Side chains at the interface between a minibinder and ChaB

A tyrosine on a loop between helices marks the binding site on ChaB, a protein from Actinokineospora represented here by what may be a single domain. Nearby lie a methionine, tryptophans and several basic residues. All structures and outcomes below are computed, and experiments might tell a different story.

Target sequence: MPRPTSPKTLSQTHELVMSFRPAYTAPPADWKAFREKAARLYTEIADIDRHHHHEAMAWASSEREKAAEIGRAMREARAVEAK

Starting binder, 84 residues: QSRDAVSEALLEKINDRFGKVFRRRVESPEDIRKFDRFEDALRGRDRPALIEALRALARRFAGSEPMRRAAADAFRDLGAPDEA

Folding the sequences together gives this model.
Amino acid sequence: MPRPTSPKTLSQTHELVMSFRPAYTAPPADWKAFREKAARLYTEIADIDRHHHHEAMAWASSEREKAAEIGRAMREARAVEAK
Amino acid sequence: QSRDAVSEALLEKINDRFGKVFRRRVESPEDIRKFDRFEDALRGRDRPALIEALRALARRFAGSEPMRRAAADAFRDLGAPDEA
Repeated sequence: MPRPTSPKTLSQTHELVMSFRPAYTAPPADWKAFREKAARLYTEIADIDRHHHHEAMAWASSEREKAAEIGRAMREARAVEAK
Repeated sequence: QSRDAVSEALLEKINDRFGKVFRRRVESPEDIRKFDRFEDALRGRDRPALIEALRALARRFAGSEPMRRAAADAFRDLGAPDEA
């Protein structure tokens, strides 16, 4: 099945997010950017797929939290290197 | 050095045999969460977390012989007993 260009459902949004999920070996910056992009996509679909609004917003929040965790870890790693 | 360090080659083998196959079978939000935990464990080179993530996936796909076999192979590669 061809990948949708513009998702219309939460399910299609999950597929899109999985399609650009980086390799597990990708640098932390790439993972943080992925999580941030995923959060934006889930936020956008929340107003399109209204039957799944709250679930989409929960996914957006979860991805945002994961991005913040990565950002914190990166700042801690840089602080150790700076000493 | 850790006695149980997980080599990069072993992590790639587990990802090739199980991770990439599972990624194609992700159907539900719970599957995505399990996959995320599995990849977090790979990324962290965390043997106990990886074993736990594989156990959860093996239970999730208990009705699928190919997935059970892939999980069993991964457990064997990690030097862990296959736990039902």

The binder's Asn15, Glu39, Leu42 and Arg43 surround that tyrosine, the target's Tyr24. Its Asp36 and Glu39 meet basic side chains, while Ile32 and Phe35 rest on the target's Met18. Every swap is in the binder, and each mutant is compared with the template, the best design so far.

The first mutant, Arg24→Glu, Asp36→Glu and Pro48→Ala, ranks lower. Only position 36 makes steady contact. Glutamate keeps aspartate's salt bridges to the target's Arg21, Arg35 and Lys66, but the longer side chain also approaches its Glu63, a possible source of repulsion.

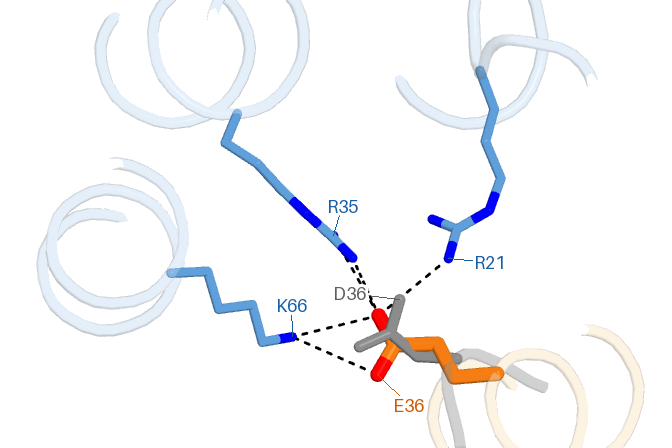
Asp36→Glu beside the target's Arg21, Arg35 and Lys66, with the old side chain gray, the new one orange and target residues blue. In every panel, a dashed line is a polar contact in that particular model; the discussion ignores those that don't recur across predictions.

Leu10→Ile, Ile32→Val and Asp36→Glu together are expected to hurt. Position 10 lies outside the interface, and Glu36 again nears the target's Glu63. On the second helix, isoleucine at 32 covers the target's His14, Met18 and Trp59, whereas the smaller valine here reaches only Trp59, which may contribute.

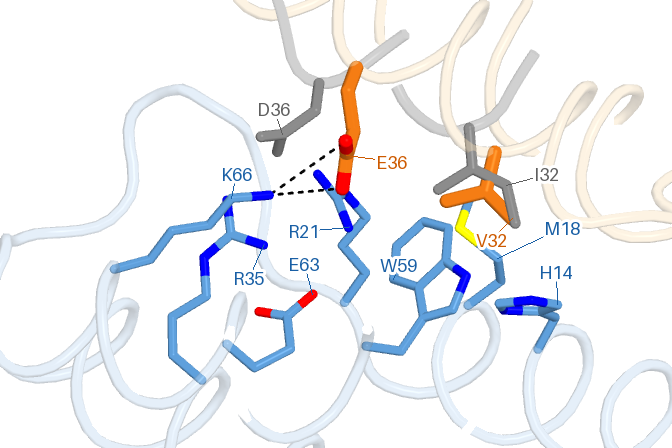
Asp36→Glu and Ile32→Val with the target's His14, Met18, Arg21 and Trp59.

With Arg23→Lys, Asp36→Asn and Arg43→Lys, the binder is far less likely to bind, by the model. It cannot be placed reliably. In the template, the two arginines hydrogen-bond to the target's backbone at Met18 and Tyr24. Lysine offers fewer donors, and asparagine lacks the charge for salt bridges, so any of the three could be responsible.

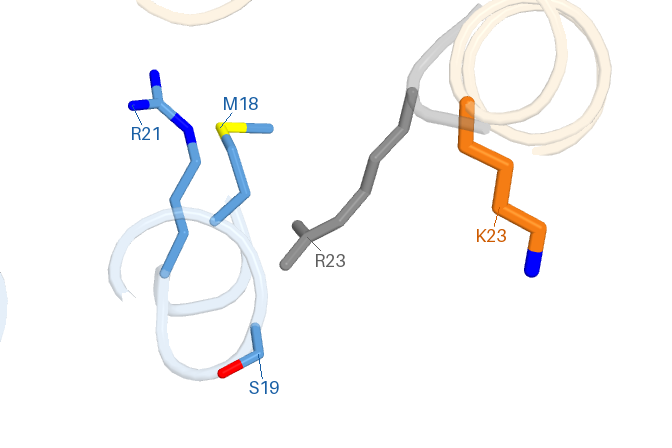
Arg23→Lys, overlaid on the template's pose, near the target's Met18, Ser19 and Arg21.

Glu8→Gln, Glu12→Tyr and Leu42→Arg give a mutant that ranks lower. The binder adopts a different pose, with no steady contact from positions 8 or 12. Leu42 lies against the target's Tyr24, but arginine only grazes its Glu55, suggesting that a charge substitutes poorly for this hydrophobic contact.

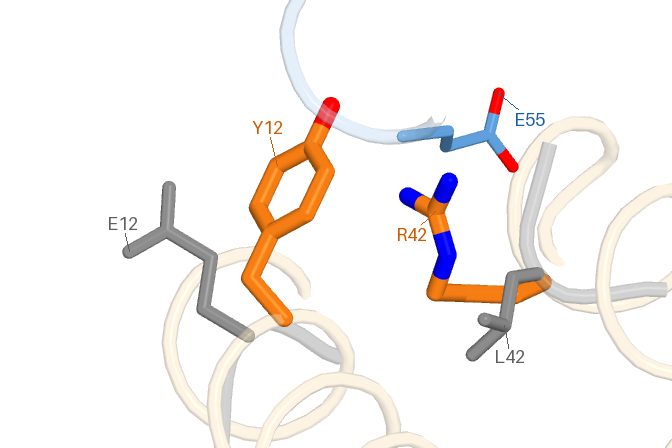
Leu42→Arg and Glu12→Tyr, with the template overlaid on the mutant's pose and the target's Glu55 drawn.

Glu39→Met alone is predicted to destabilize the complex severely. No dependable pose remains. The glutamate both pairs with the target's Arg21 and leans on its Tyr24. Methionine could supply packing but no charge, so the salt bridge is probably what matters.

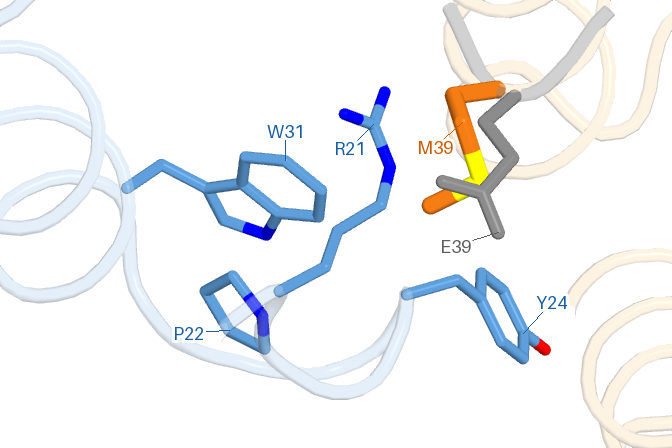
Glu39→Met among the target's Arg21, Pro22, Tyr24 and Trp31.

The mutant carrying Glu12→Lys, Asp36→Glu and Asp73→Arg is predicted to bind more weakly. Position 12 still skims the target's Tyr24, position 73 makes no steady contact, and Glu36 behaves as before. The binder's Arg23 loses its hydrogen bond to the target's Met18, and the added positive charge may suit this basic site poorly.

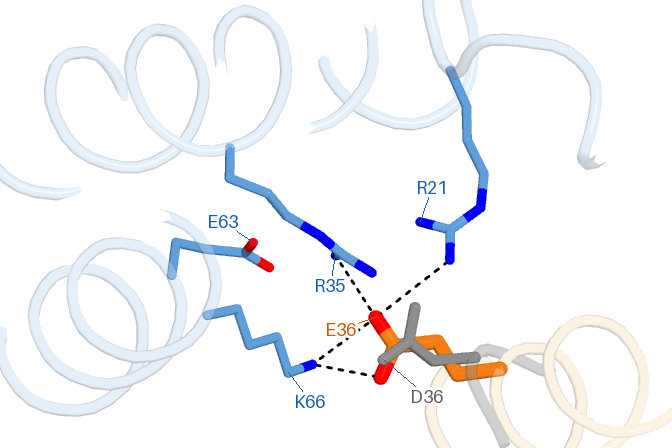
Asp36→Glu with the target's Arg21, Arg35, Glu63 and Lys66.

Combining Ile32→Leu, Arg33→Val and Arg43→Tyr is expected to hurt greatly. The model finds no convincing placement. The swaps alter two residues that touch the target's Trp59 and remove the arginine that bonds to its Tyr24 backbone, and their effects cannot be separated.

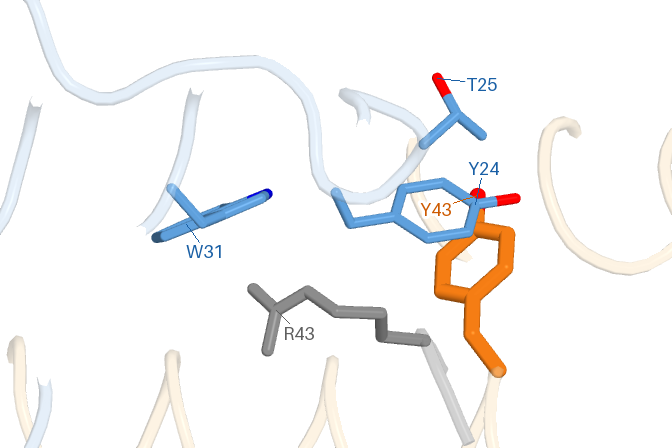
Arg43→Tyr, overlaid on the template's pose, beside the target's Tyr24, Thr25 and Trp31.

Glu12→Leu ranks far lower. On the first helix, glutamate only brushes the target's Tyr24, while leucine packs against it. The contacts do not explain the loss, but they show that extra hydrophobic contact is no guarantee of improvement.

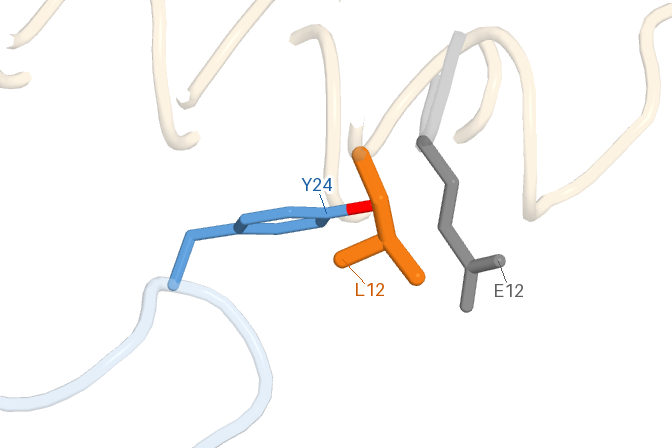
Glu12→Leu next to the target's Tyr24.

Asn15→Asp, Pro29→Phe and Arg43→Tyr make the design much less likely to bind, by the model. Its pose becomes uncertain. Asn15 and Arg43 both contact the target's Tyr24 in the template, and Pro29 sits on its Trp59, so both ends of the interface are disturbed at once.

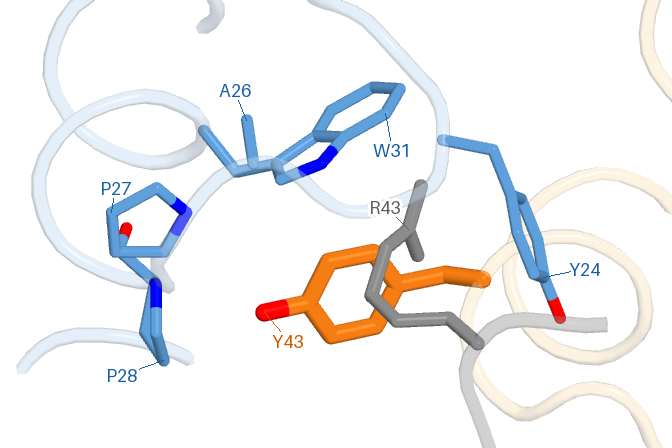
Arg43→Tyr with the target's Tyr24, Pro27, Pro28 and Trp31.

Leu11→Ala is predicted to bind more tightly and becomes the template. Both side chains make only glancing contact with the target's Tyr24, leaving the gain unexplained. Alanine favors helices, and its small size may let neighboring residues settle around the ring.

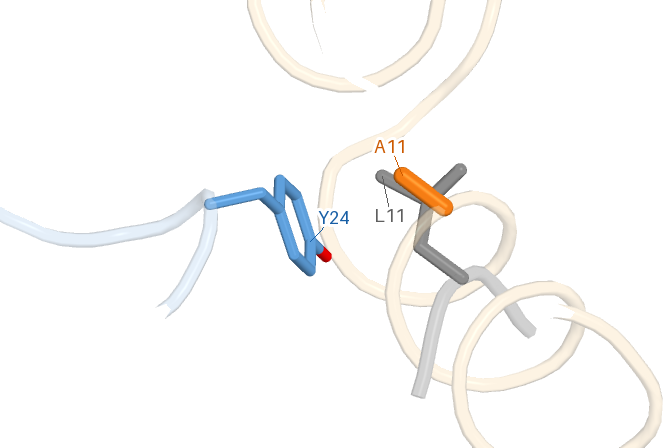
Leu11→Ala beside the target's Tyr24.

Pro29→His, Arg33→Val and Arg43→Phe are expected to hurt badly. No reliable complex emerges. Histidine adds bulk where proline lightly touches the target's His14, Glu55 and Trp59, and valine shortens a side chain resting on Trp59. Phenylalanine cannot donate arginine's hydrogen bond to the target's backbone.

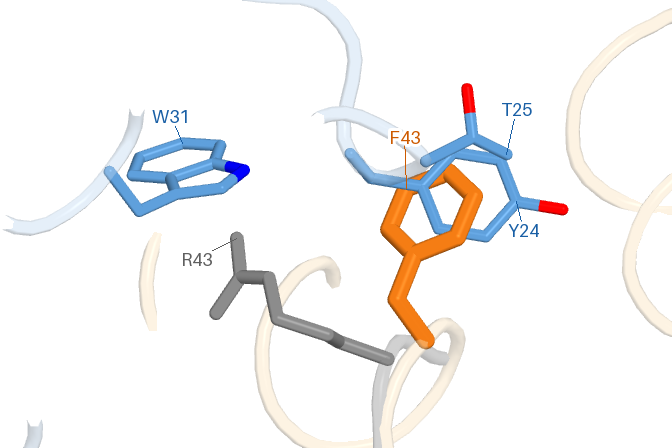
Arg43→Phe, overlaid on the template's pose, near the target's Tyr24, Thr25 and Trp31.

Glu27→Arg, Pro29→Gly and Asp36→Glu are predicted to stabilize the complex, and all three are carried forward. Loop position 27, previously without steady contact, now hydrogen-bonds through its backbone to the target's Ser11. Gly29 does likewise with the target's His14, and unlike proline it has an amide hydrogen to donate. The binder's Val26 also gains contact with the target's Glu15. Since Glu36 makes the same contacts as in three lower-ranked mutants, the gain probably arises around the loop.

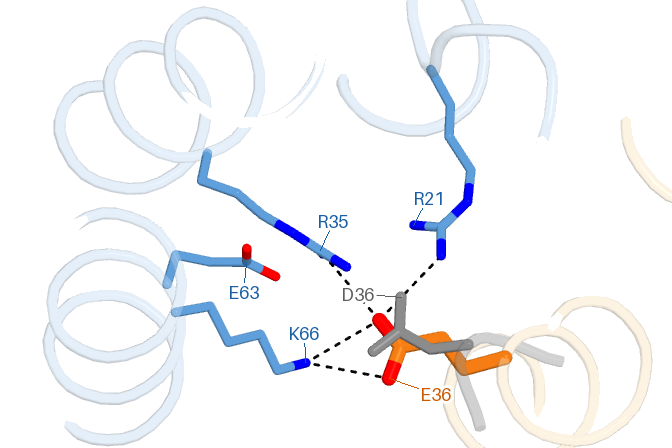
Asp36→Glu amid the target's Arg21, Arg35, Glu63 and Lys66.

With Glu12→Gln, Asn15→Phe and Ile32→Val, the mutant ranks higher and becomes the template. Gln12 retains the backbone hydrogen bond that glutamate now makes to the target's Tyr24. Phe15 extends asparagine's packing on that tyrosine to the target's Ala23, a plausible but unisolated source of the gain. This time Val32 reaches the target's His14, Met18 and Trp59, so its fit seems to depend on its surroundings.

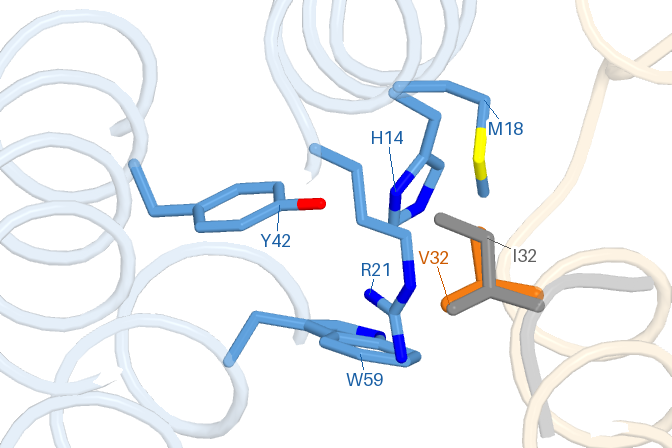
Ile32→Val against the target's His14, Met18 and Trp59.

Phe15→Tyr, Glu36→Ala and Arg43→Lys are predicted to weaken binding greatly. The pose shifts, and Tyr15 lies on the target's Arg21 instead of its Ala23 and Tyr24. Ala36 trades the salt bridges for a backbone hydrogen bond to the target's Lys66. Lys43 touches the target's Tyr24 and Trp31 but lacks arginine's hydrogen bond.

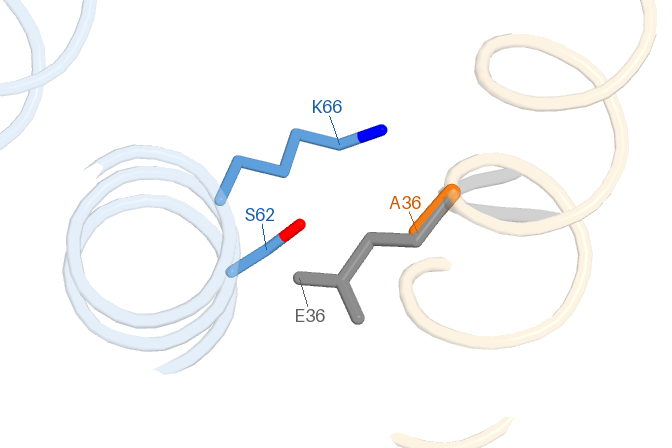
Glu36→Ala, with the template overlaid on the mutant's pose, near the target's Ser62 and Lys66.

Glu36→Val by itself is less likely to bind, by the model. Valine scarcely reaches the target's Arg21, and the salt bridges to that residue, Arg35 and Lys66 vanish. Their value apparently outweighs any repulsion from the target's Glu63.

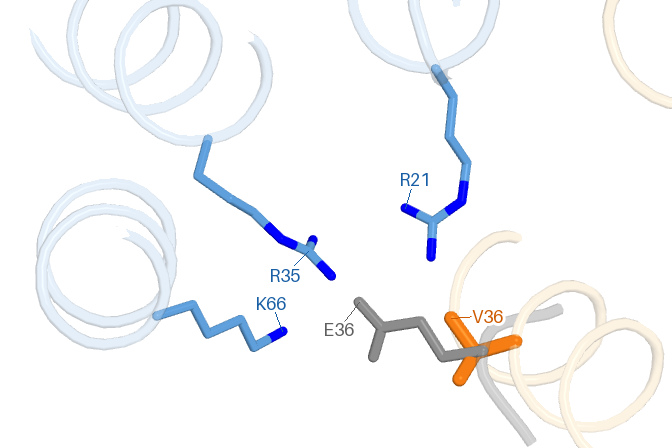
Glu36→Val facing the target's Arg21, Arg35 and Lys66.

Ala11→Leu, Arg43→Gln and Ala71→Ser leave the ranking about level, and the template stays. Position 71 is away from the interface, while Leu11 and Gln43 merely skim the target's Tyr24. Arginine's hydrogen bond is lost, but the binder's Glu8 gains one to the tyrosine, perhaps compensating. Arg43 is therefore replaceable in at least one setting.

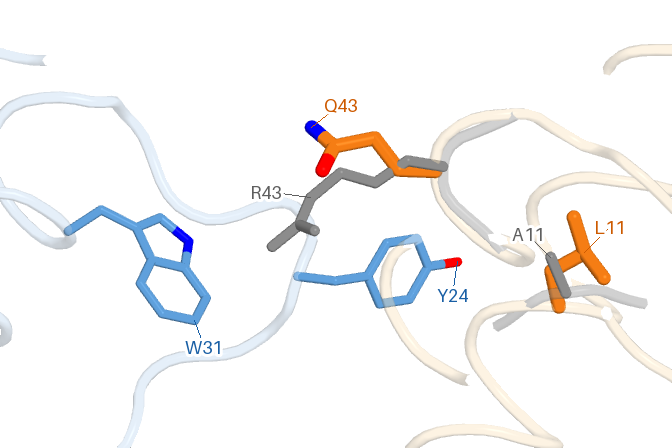
Arg43→Gln and Ala11→Leu with the target's Tyr24 and Trp31.

Ser28→Gly, Glu39→Asp and Arg43→Ala rank lower. Position 28 still only brushes the target's His14. The shorter Asp39 keeps the salt bridge to the target's Arg21 but no longer packs against its Tyr24, and Ala43 hardly meets that residue. The binder's Phe22 and Val26 also lose contacts, so the cost may be shared.

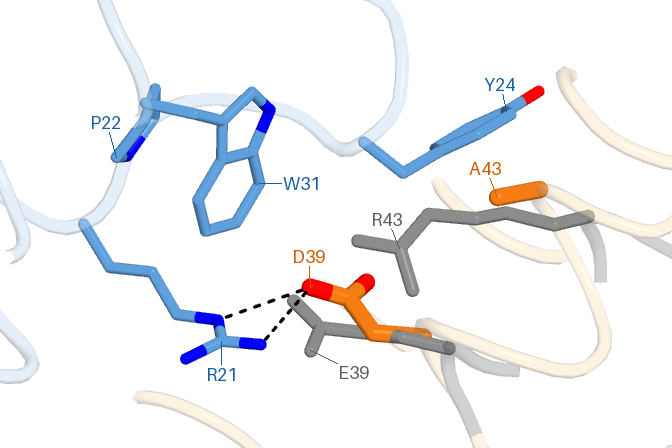
Glu39→Asp and Arg43→Ala near the target's Arg21, Pro22, Tyr24 and Trp31.

Ala11→Leu, Gly29→Arg and Arg43→Met are predicted to destabilize the complex strongly. The binder has no well-defined pose. Because Leu11 and the loss of Arg43 are tolerated together in an earlier mutant, arginine may be crowding the spot where Gly29 approaches the target's His14, though methionine could also contribute.

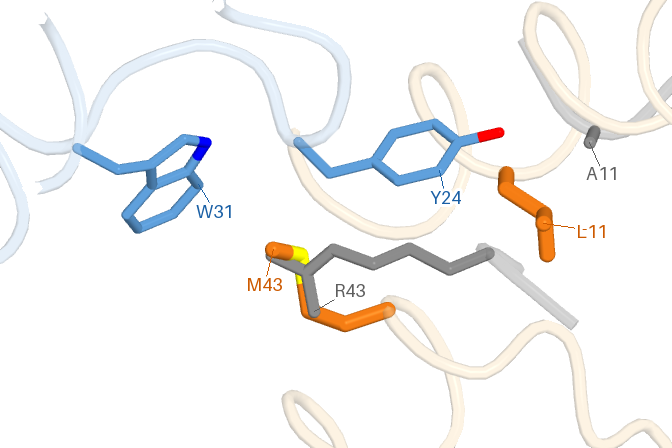
Arg43→Met and Ala11→Leu beside the target's Tyr24 and Trp31.

The best design overall carries Leu11→Ala, Glu12→Gln, Asn15→Phe, Glu27→Arg, Pro29→Gly, Ile32→Val and Asp36→Glu. It ranks far higher than the starting binder, and its interface is modelled with confidence.

Final sequence: QSRDAVSEALAQKIFDRFGKVFRRRVRSGEDVRKFERFEDALRGRDRPALIEALRALARRFAGSEPMRRAAADAFRDLGAPDEA

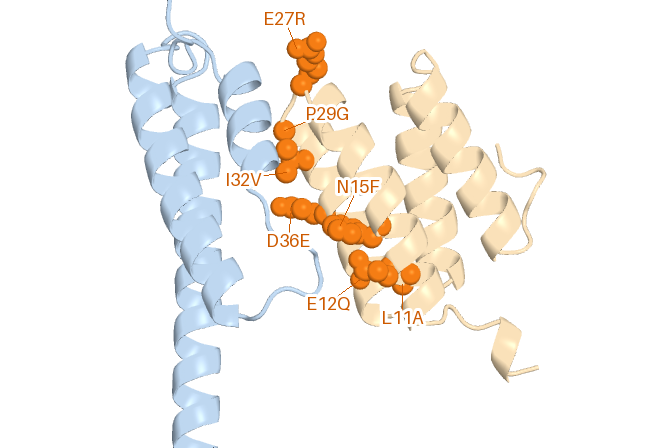
The final complex, with the target pale blue, the binder pale orange and side chains that differ from the start as orange spheres.

For this target, the predictions favor acids at binder positions 36 and 39, facing the basic patch around the target's Arg21. Either acid forms the bridges at 36, while glutamate at 39 also reaches the target's Tyr24. Around that tyrosine they favor a small residue at 11, a polar one at 12, phenylalanine at 15, leucine at 42 and arginine at 43, although the last three are never tested singly. The target's His14, Met18 and Trp59 form a surface suited to hydrophobic side chains at binder positions 22, 26, 32 and 35, flanked by arginines at 23 and 33, with backbone hydrogen bonds from 27 and a glycine at 29. The clearest swaps to avoid are hydrophobic replacements at 12, 36 and 39. Bulk at 29 and aromatic rings at 43 also look unfavorable, though that evidence comes only from combined swaps.